# Designing a minibinder against an acyl carrier protein

The target was an acyl carrier protein from unclassified Alphaproteobacteria, and the sequence used may represent a single domain of it. The binding site was mostly helical, with some loop residues, and consisted of a hydrophobic patch bordered by small polar and acidic side chains.

Target sequence: MKSNPSESEILDWCMGYLARTFKTPVDRIRPHAKFARLGMDSAASVFFLMELEEWLGVELPTEIVFAYPTPAELARHVAERHMSESSAKGPVG

Starting minibinder, 94 residues: SIKITPEELKEFVKEINEFFDELEKMGIYDEEELVNLLKESTKLFDKAMDLLDLIEEPTEELRKLKYEAKIEFMERFRNILKKIRKYEREQANQ

All structures and outcomes described here were computed rather than measured. Each mutant carried one replacement in the binder and was compared with the template, meaning the best design up to that point.

## Helix 3 and the acidic rim

R89Q changed an arginine near the end of the binder's helix 3 that formed a salt bridge with the target's E54. Predicted affinity was essentially unchanged, and the template was kept. The glutamine made no lasting contact with the target, and the binder's V35 lost touch with target F47. The binder's R85 picked up a salt bridge to E54, which may have compensated.

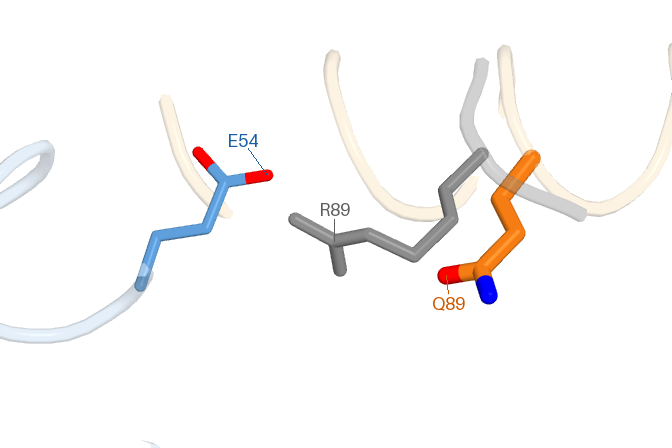
R89Q is shown near target E54, with the old side chain in gray, the new one in orange and target residues in blue. Here and below, any dashes link polar atoms that lie close in one sampled model; the text follows the consensus of the predictions, so the two can differ.

K70M replaced a helix 3 lysine that lay against the target's F66. Predicted affinity increased, and this mutant became the template. Methionine kept the F66 contact, probably suiting the aromatic ring better because it brought no charge to a nonpolar surface. Elsewhere, binder F73 reached target S42 and binder M74 reached target V65, while the binder's K39 and T42 lost their contacts.

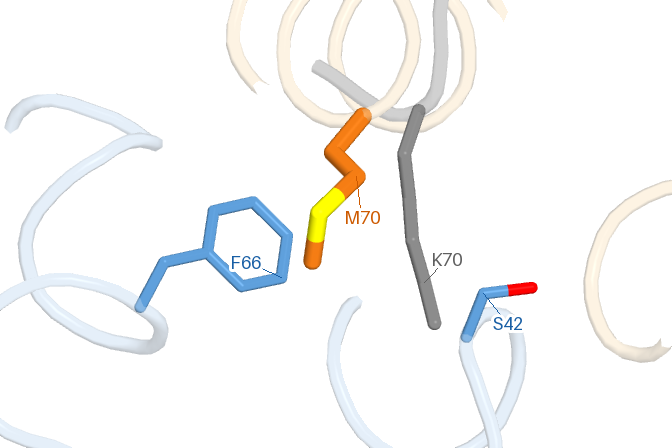
K70M is shown with target residues S42 and F66.

The binder's neighboring I71 touched the target's T62, E63 and F66, and I71V shortened it by one carbon. The replacement was predicted to be harmless but brought no gain, so it was not adopted. Valine retained only the F66 contact, while binder F77 gained one with target F47. The extra reach of isoleucine apparently mattered little.

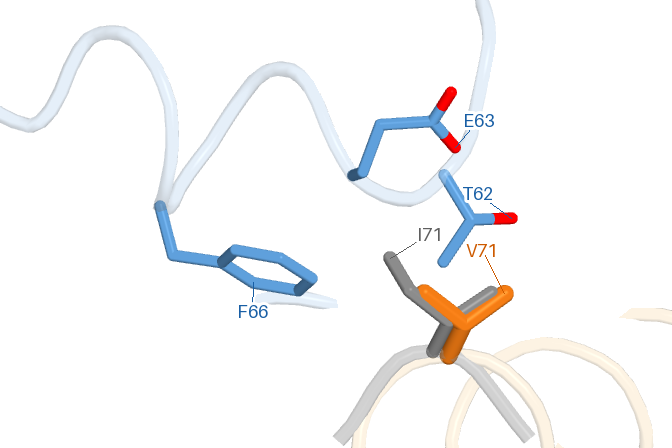
I71V appears beside the target's T62, E63 and F66.

R78K altered a helix 3 arginine that rested on the target's L49 and M50, formed a salt bridge with E53, and hydrogen-bonded to T62 and the L60 backbone. Predicted affinity stayed about the same, and arginine remained in the template. Lysine lost the hydrogen bonds but kept the salt bridge and lay against target V46 and M50; binder F77 again met target F47. A long, flexible, positive side chain seemed to be enough here.

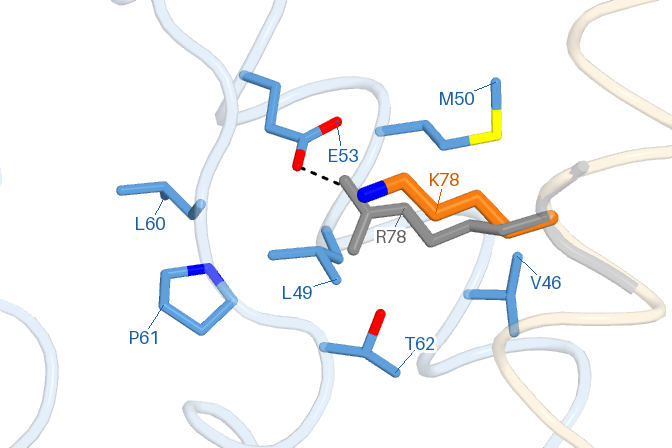
R78K is shown among target residues V46, L49, M50, E53, L60, P61 and T62.

E75Q removed the charge from a helix 3 glutamate that touched the target's T62 and sat near its similarly charged E63. This made no appreciable difference to predicted affinity and was not carried forward. Glutamine hydrogen-bonded to T62 and ended the pairing of like charges, so that repulsion had probably cost little.

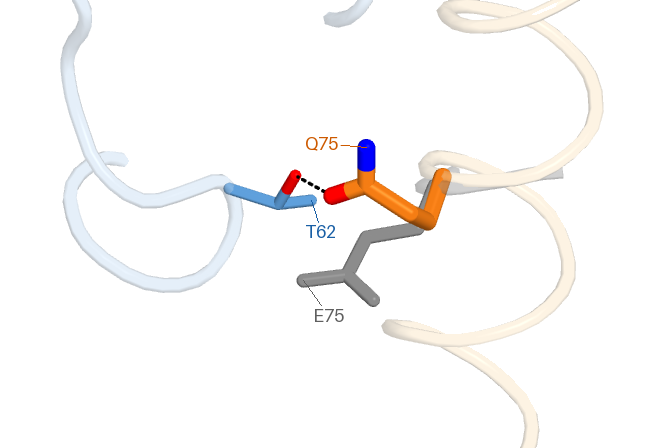
E75Q is drawn next to target T62.

## Helix 3 and the hydrophobic patch

The binder's M74 sat in the middle of the interface, against the target's S45, V46, T62, V65 and F66. M74F put an aromatic ring there. Predicted affinity held steady, and the template did not change. Phenylalanine kept the same partners and added target S42, suggesting that the site could accommodate more nonpolar bulk without rewarding it.

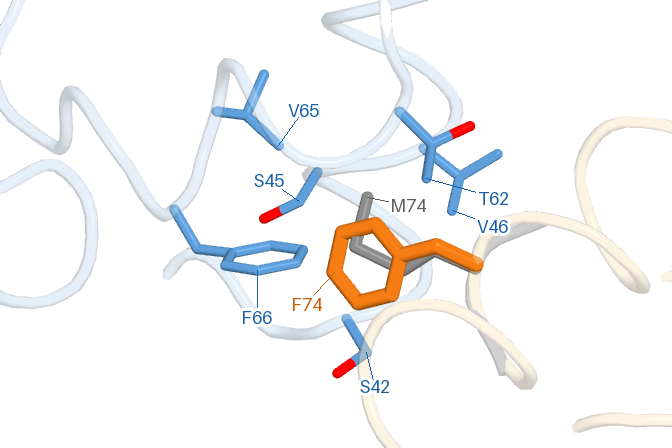
M74F is shown with the target's S42, S45, V46, T62, V65 and F66.

M74K exchanged the same methionine, with its neighbors such as target V46 and F66, for a charged side chain of similar length. Predicted affinity was far lower, and the mutant was dropped. It could not be placed reliably on the target, so its contacts were unknown. The likely cause was the cost of burying a charge in a largely nonpolar site.

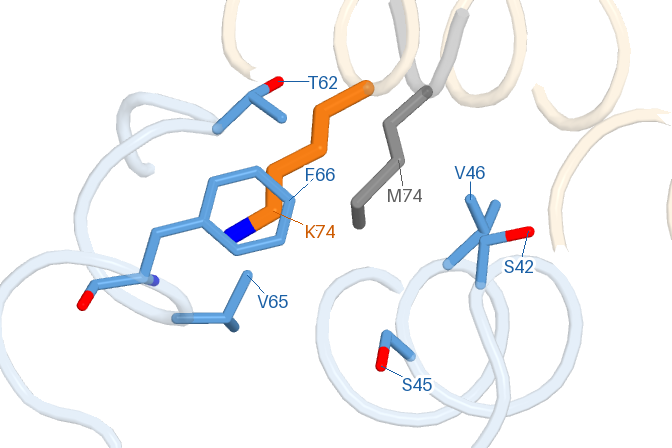
M74K is overlaid on the template's pose, with target S42, S45, V46, T62, V65 and F66.

F77Y added a hydroxyl to a helix 3 ring that lay over the target's A43 and V46. The replacement was predicted to be helpful and entered the template. Tyrosine kept those contacts and also touched target F47. Wider coverage of the patch may have contributed, although no hydrogen bond to the target appeared that would explain a preference for the hydroxyl.

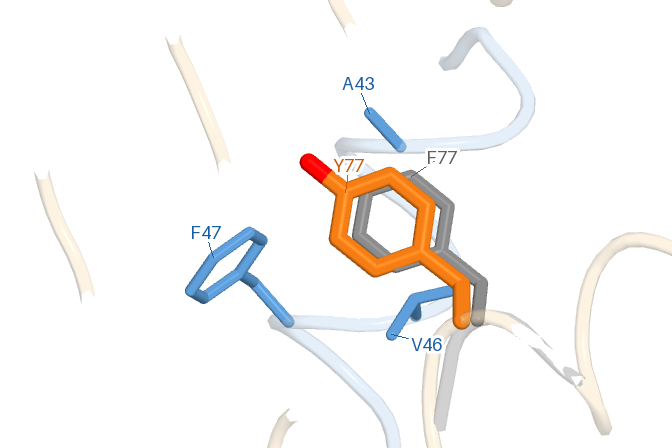
F77Y appears with target residues A43, V46 and F47.

One helical turn along, L81A trimmed a leucine that contacted the target's F47 and M50. Predicted affinity decreased, so leucine stayed. Alanine still touched M50 but no longer reached F47. Binder V35 also lost target F47, and binder M74 lost target V65. The leucine's bulk was probably needed to cover this end of the patch.

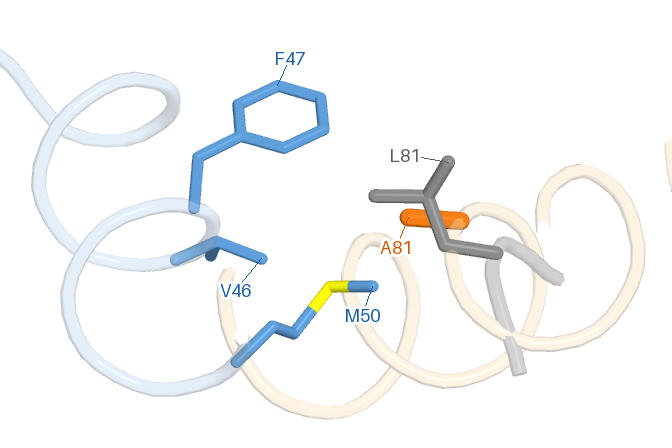
L81A is shown facing the target's V46, F47 and M50.

## The flanks of the interface

In the binder's helix 2, D46 lay against the target's S42 and hydrogen-bonded to its side chain and backbone, close to the negative charge of target D41. D46N substituted the neutral amide. Predicted affinity decreased sharply, and aspartate was retained. Asparagine touched and hydrogen-bonded to D41 instead of S42, and several packing contacts shifted elsewhere. The bonds to S42 were apparently worth much more than relief from the nearby like charge.

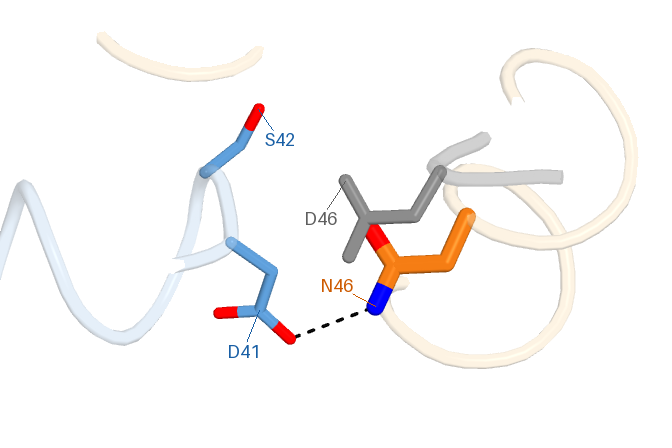
D46N is drawn with target D41 and S42.

R85N shortened a helix 3 arginine that lay along the target's M50 and formed salt bridges with E51 and E54. It was predicted to be very harmful and was discarded. Asparagine only grazed M50 and made no salt bridges, and binder V35 lost its contact with target F47. Reach and charge were removed together, so either could have accounted for the drop.

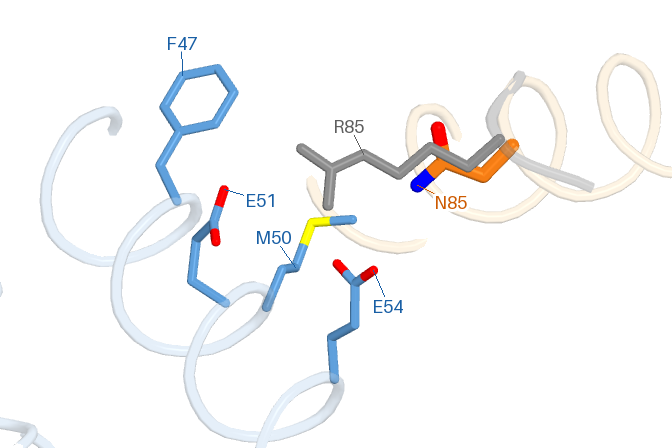
R85N is shown with the target's F47, M50, E51 and E54.

F73Y added a hydroxyl to the helix 3 phenylalanine that touched the target's S42. With predicted affinity about level, the template stayed as it was. Tyrosine made the same contact, so the ring was probably what mattered. The binder's R85 lost its salt bridge to target E54 at no evident cost.

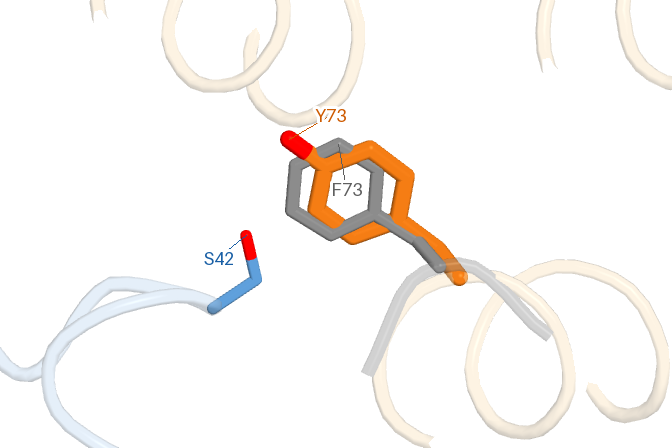
F73Y appears beside target S42.

E31Q neutralized a helix 2 glutamate that only brushed the target's F47. Predicted affinity was lower, and the replacement was not kept. Glutamine had no persistent target contact. The binder's V35 and Y77 lost target F47 and its M74 lost target V65, while its T42 gained target A43. The binder may have settled differently, but the contacts at position 31 did not explain the result.

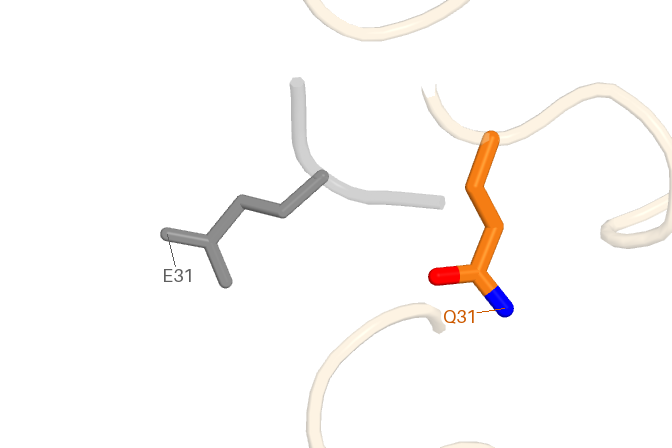
E31Q is shown with the template overlaid on the mutant's pose and no target residue near enough to draw.

## The central pocket and its polar neighbors

M74V placed a short, branched side chain where methionine contacted the target's S45, V46, T62, V65 and F66. Predicted affinity was higher, and the mutant became the template. Valine gave up V65, gained target S42 and kept the rest, while binder Y77 lost target F47. Given the results with phenylalanine and lysine, the position seemed to require nonpolar character, with a compact, less flexible side chain perhaps fitting most easily.

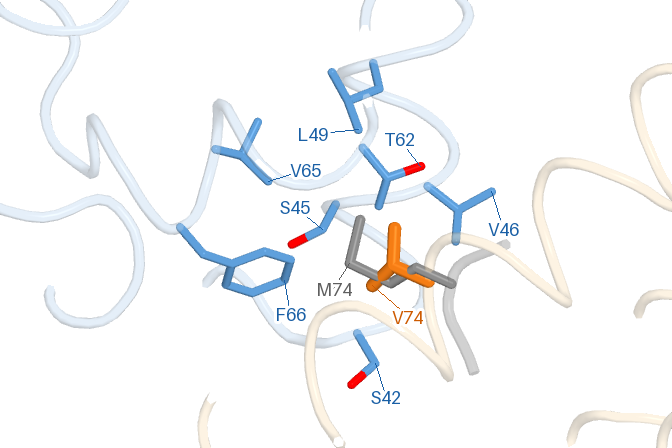
M74V is shown among target residues S42, S45, V46, L49, T62, V65 and F66.

D46V put a nonpolar side chain in place of the binder aspartate that hydrogen-bonded to the target's S42 near D41. A large decrease in predicted affinity followed, and the template was retained. No trustworthy binding orientation emerged. Valine's side chain cannot form hydrogen bonds, and together with D46N this suggested that S42 needed a carboxylate partner.

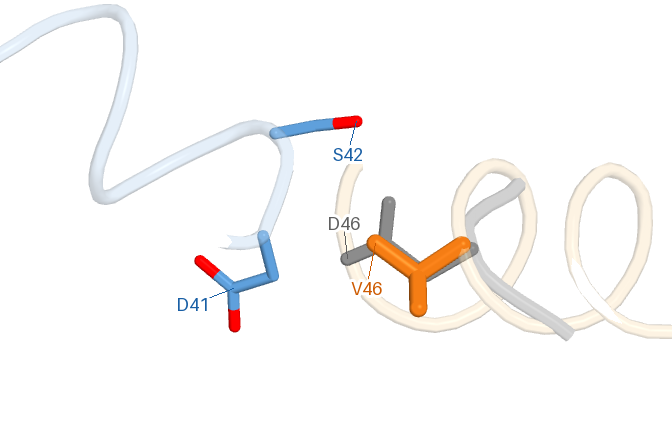
D46V is overlaid on the template's pose beside target D41 and S42.

R78H introduced a ring in place of the binder arginine that touched the target's L49 and M50, paired with E53, and hydrogen-bonded to L60 and T62. Predicted affinity was much lower, so arginine stayed. Histidine contacted target V46, L49 and M50 and hydrogen-bonded to E53 and T62, but formed no salt bridge. Binder K82 also lost its bridge to E53, and binder I71 lost target T62. Since lysine had been tolerated, the likely problem was that the shorter, mostly neutral histidine left E53 without a positive partner.

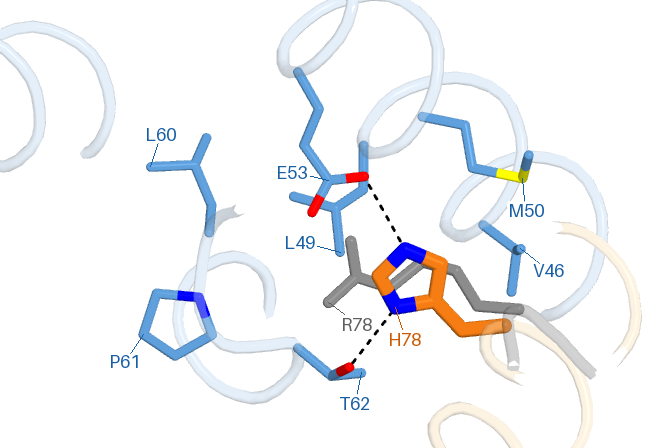
R78H is drawn with the target's V46, L49, M50, E53, L60, P61 and T62.

## The whole interface

The best design combined K70M, F77Y and M74V. Its predicted affinity was far higher than that of the starting design, and its interface was modelled with confidence.

Final sequence: SIKITPEELKEFVKEINEFFDELEKMGIYDEEELVNLLKESTKLFDKAMDLLDLIEEPTEELRKLKYEAMIEFVERYRNILKKIRKYEREQANQ

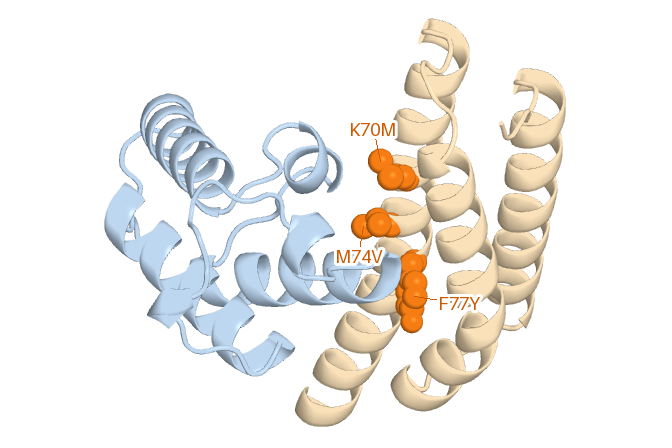
The final complex is shown with the target in pale blue, the binder in pale orange, and the side chains changed by K70M, M74V and F77Y as orange spheres.

The predictions favored a nonpolar face on helix 3 covering the target's V46, F47, M50 and F66. On the binder, that meant methionine at 70, a compact valine at 74, tyrosine at 77 and the bulk of leucine at 81. Binder positions 71, 73, 75 and 89 tolerated the replacements tried.

Around this face, the predictions favored aspartate at binder position 46 to hydrogen-bond with target S42, and arginine or lysine at 78 to pair with target E53. They also favored arginine at 85, although in the final model it contacted only target M50, so its length may have mattered as much as its charge. The changes to avoid were a buried charge at 74, loss of the carboxylate at 46, shorter neutral residues at 78 or 85, alanine at 81 and, for less clear reasons, glutamine at 31.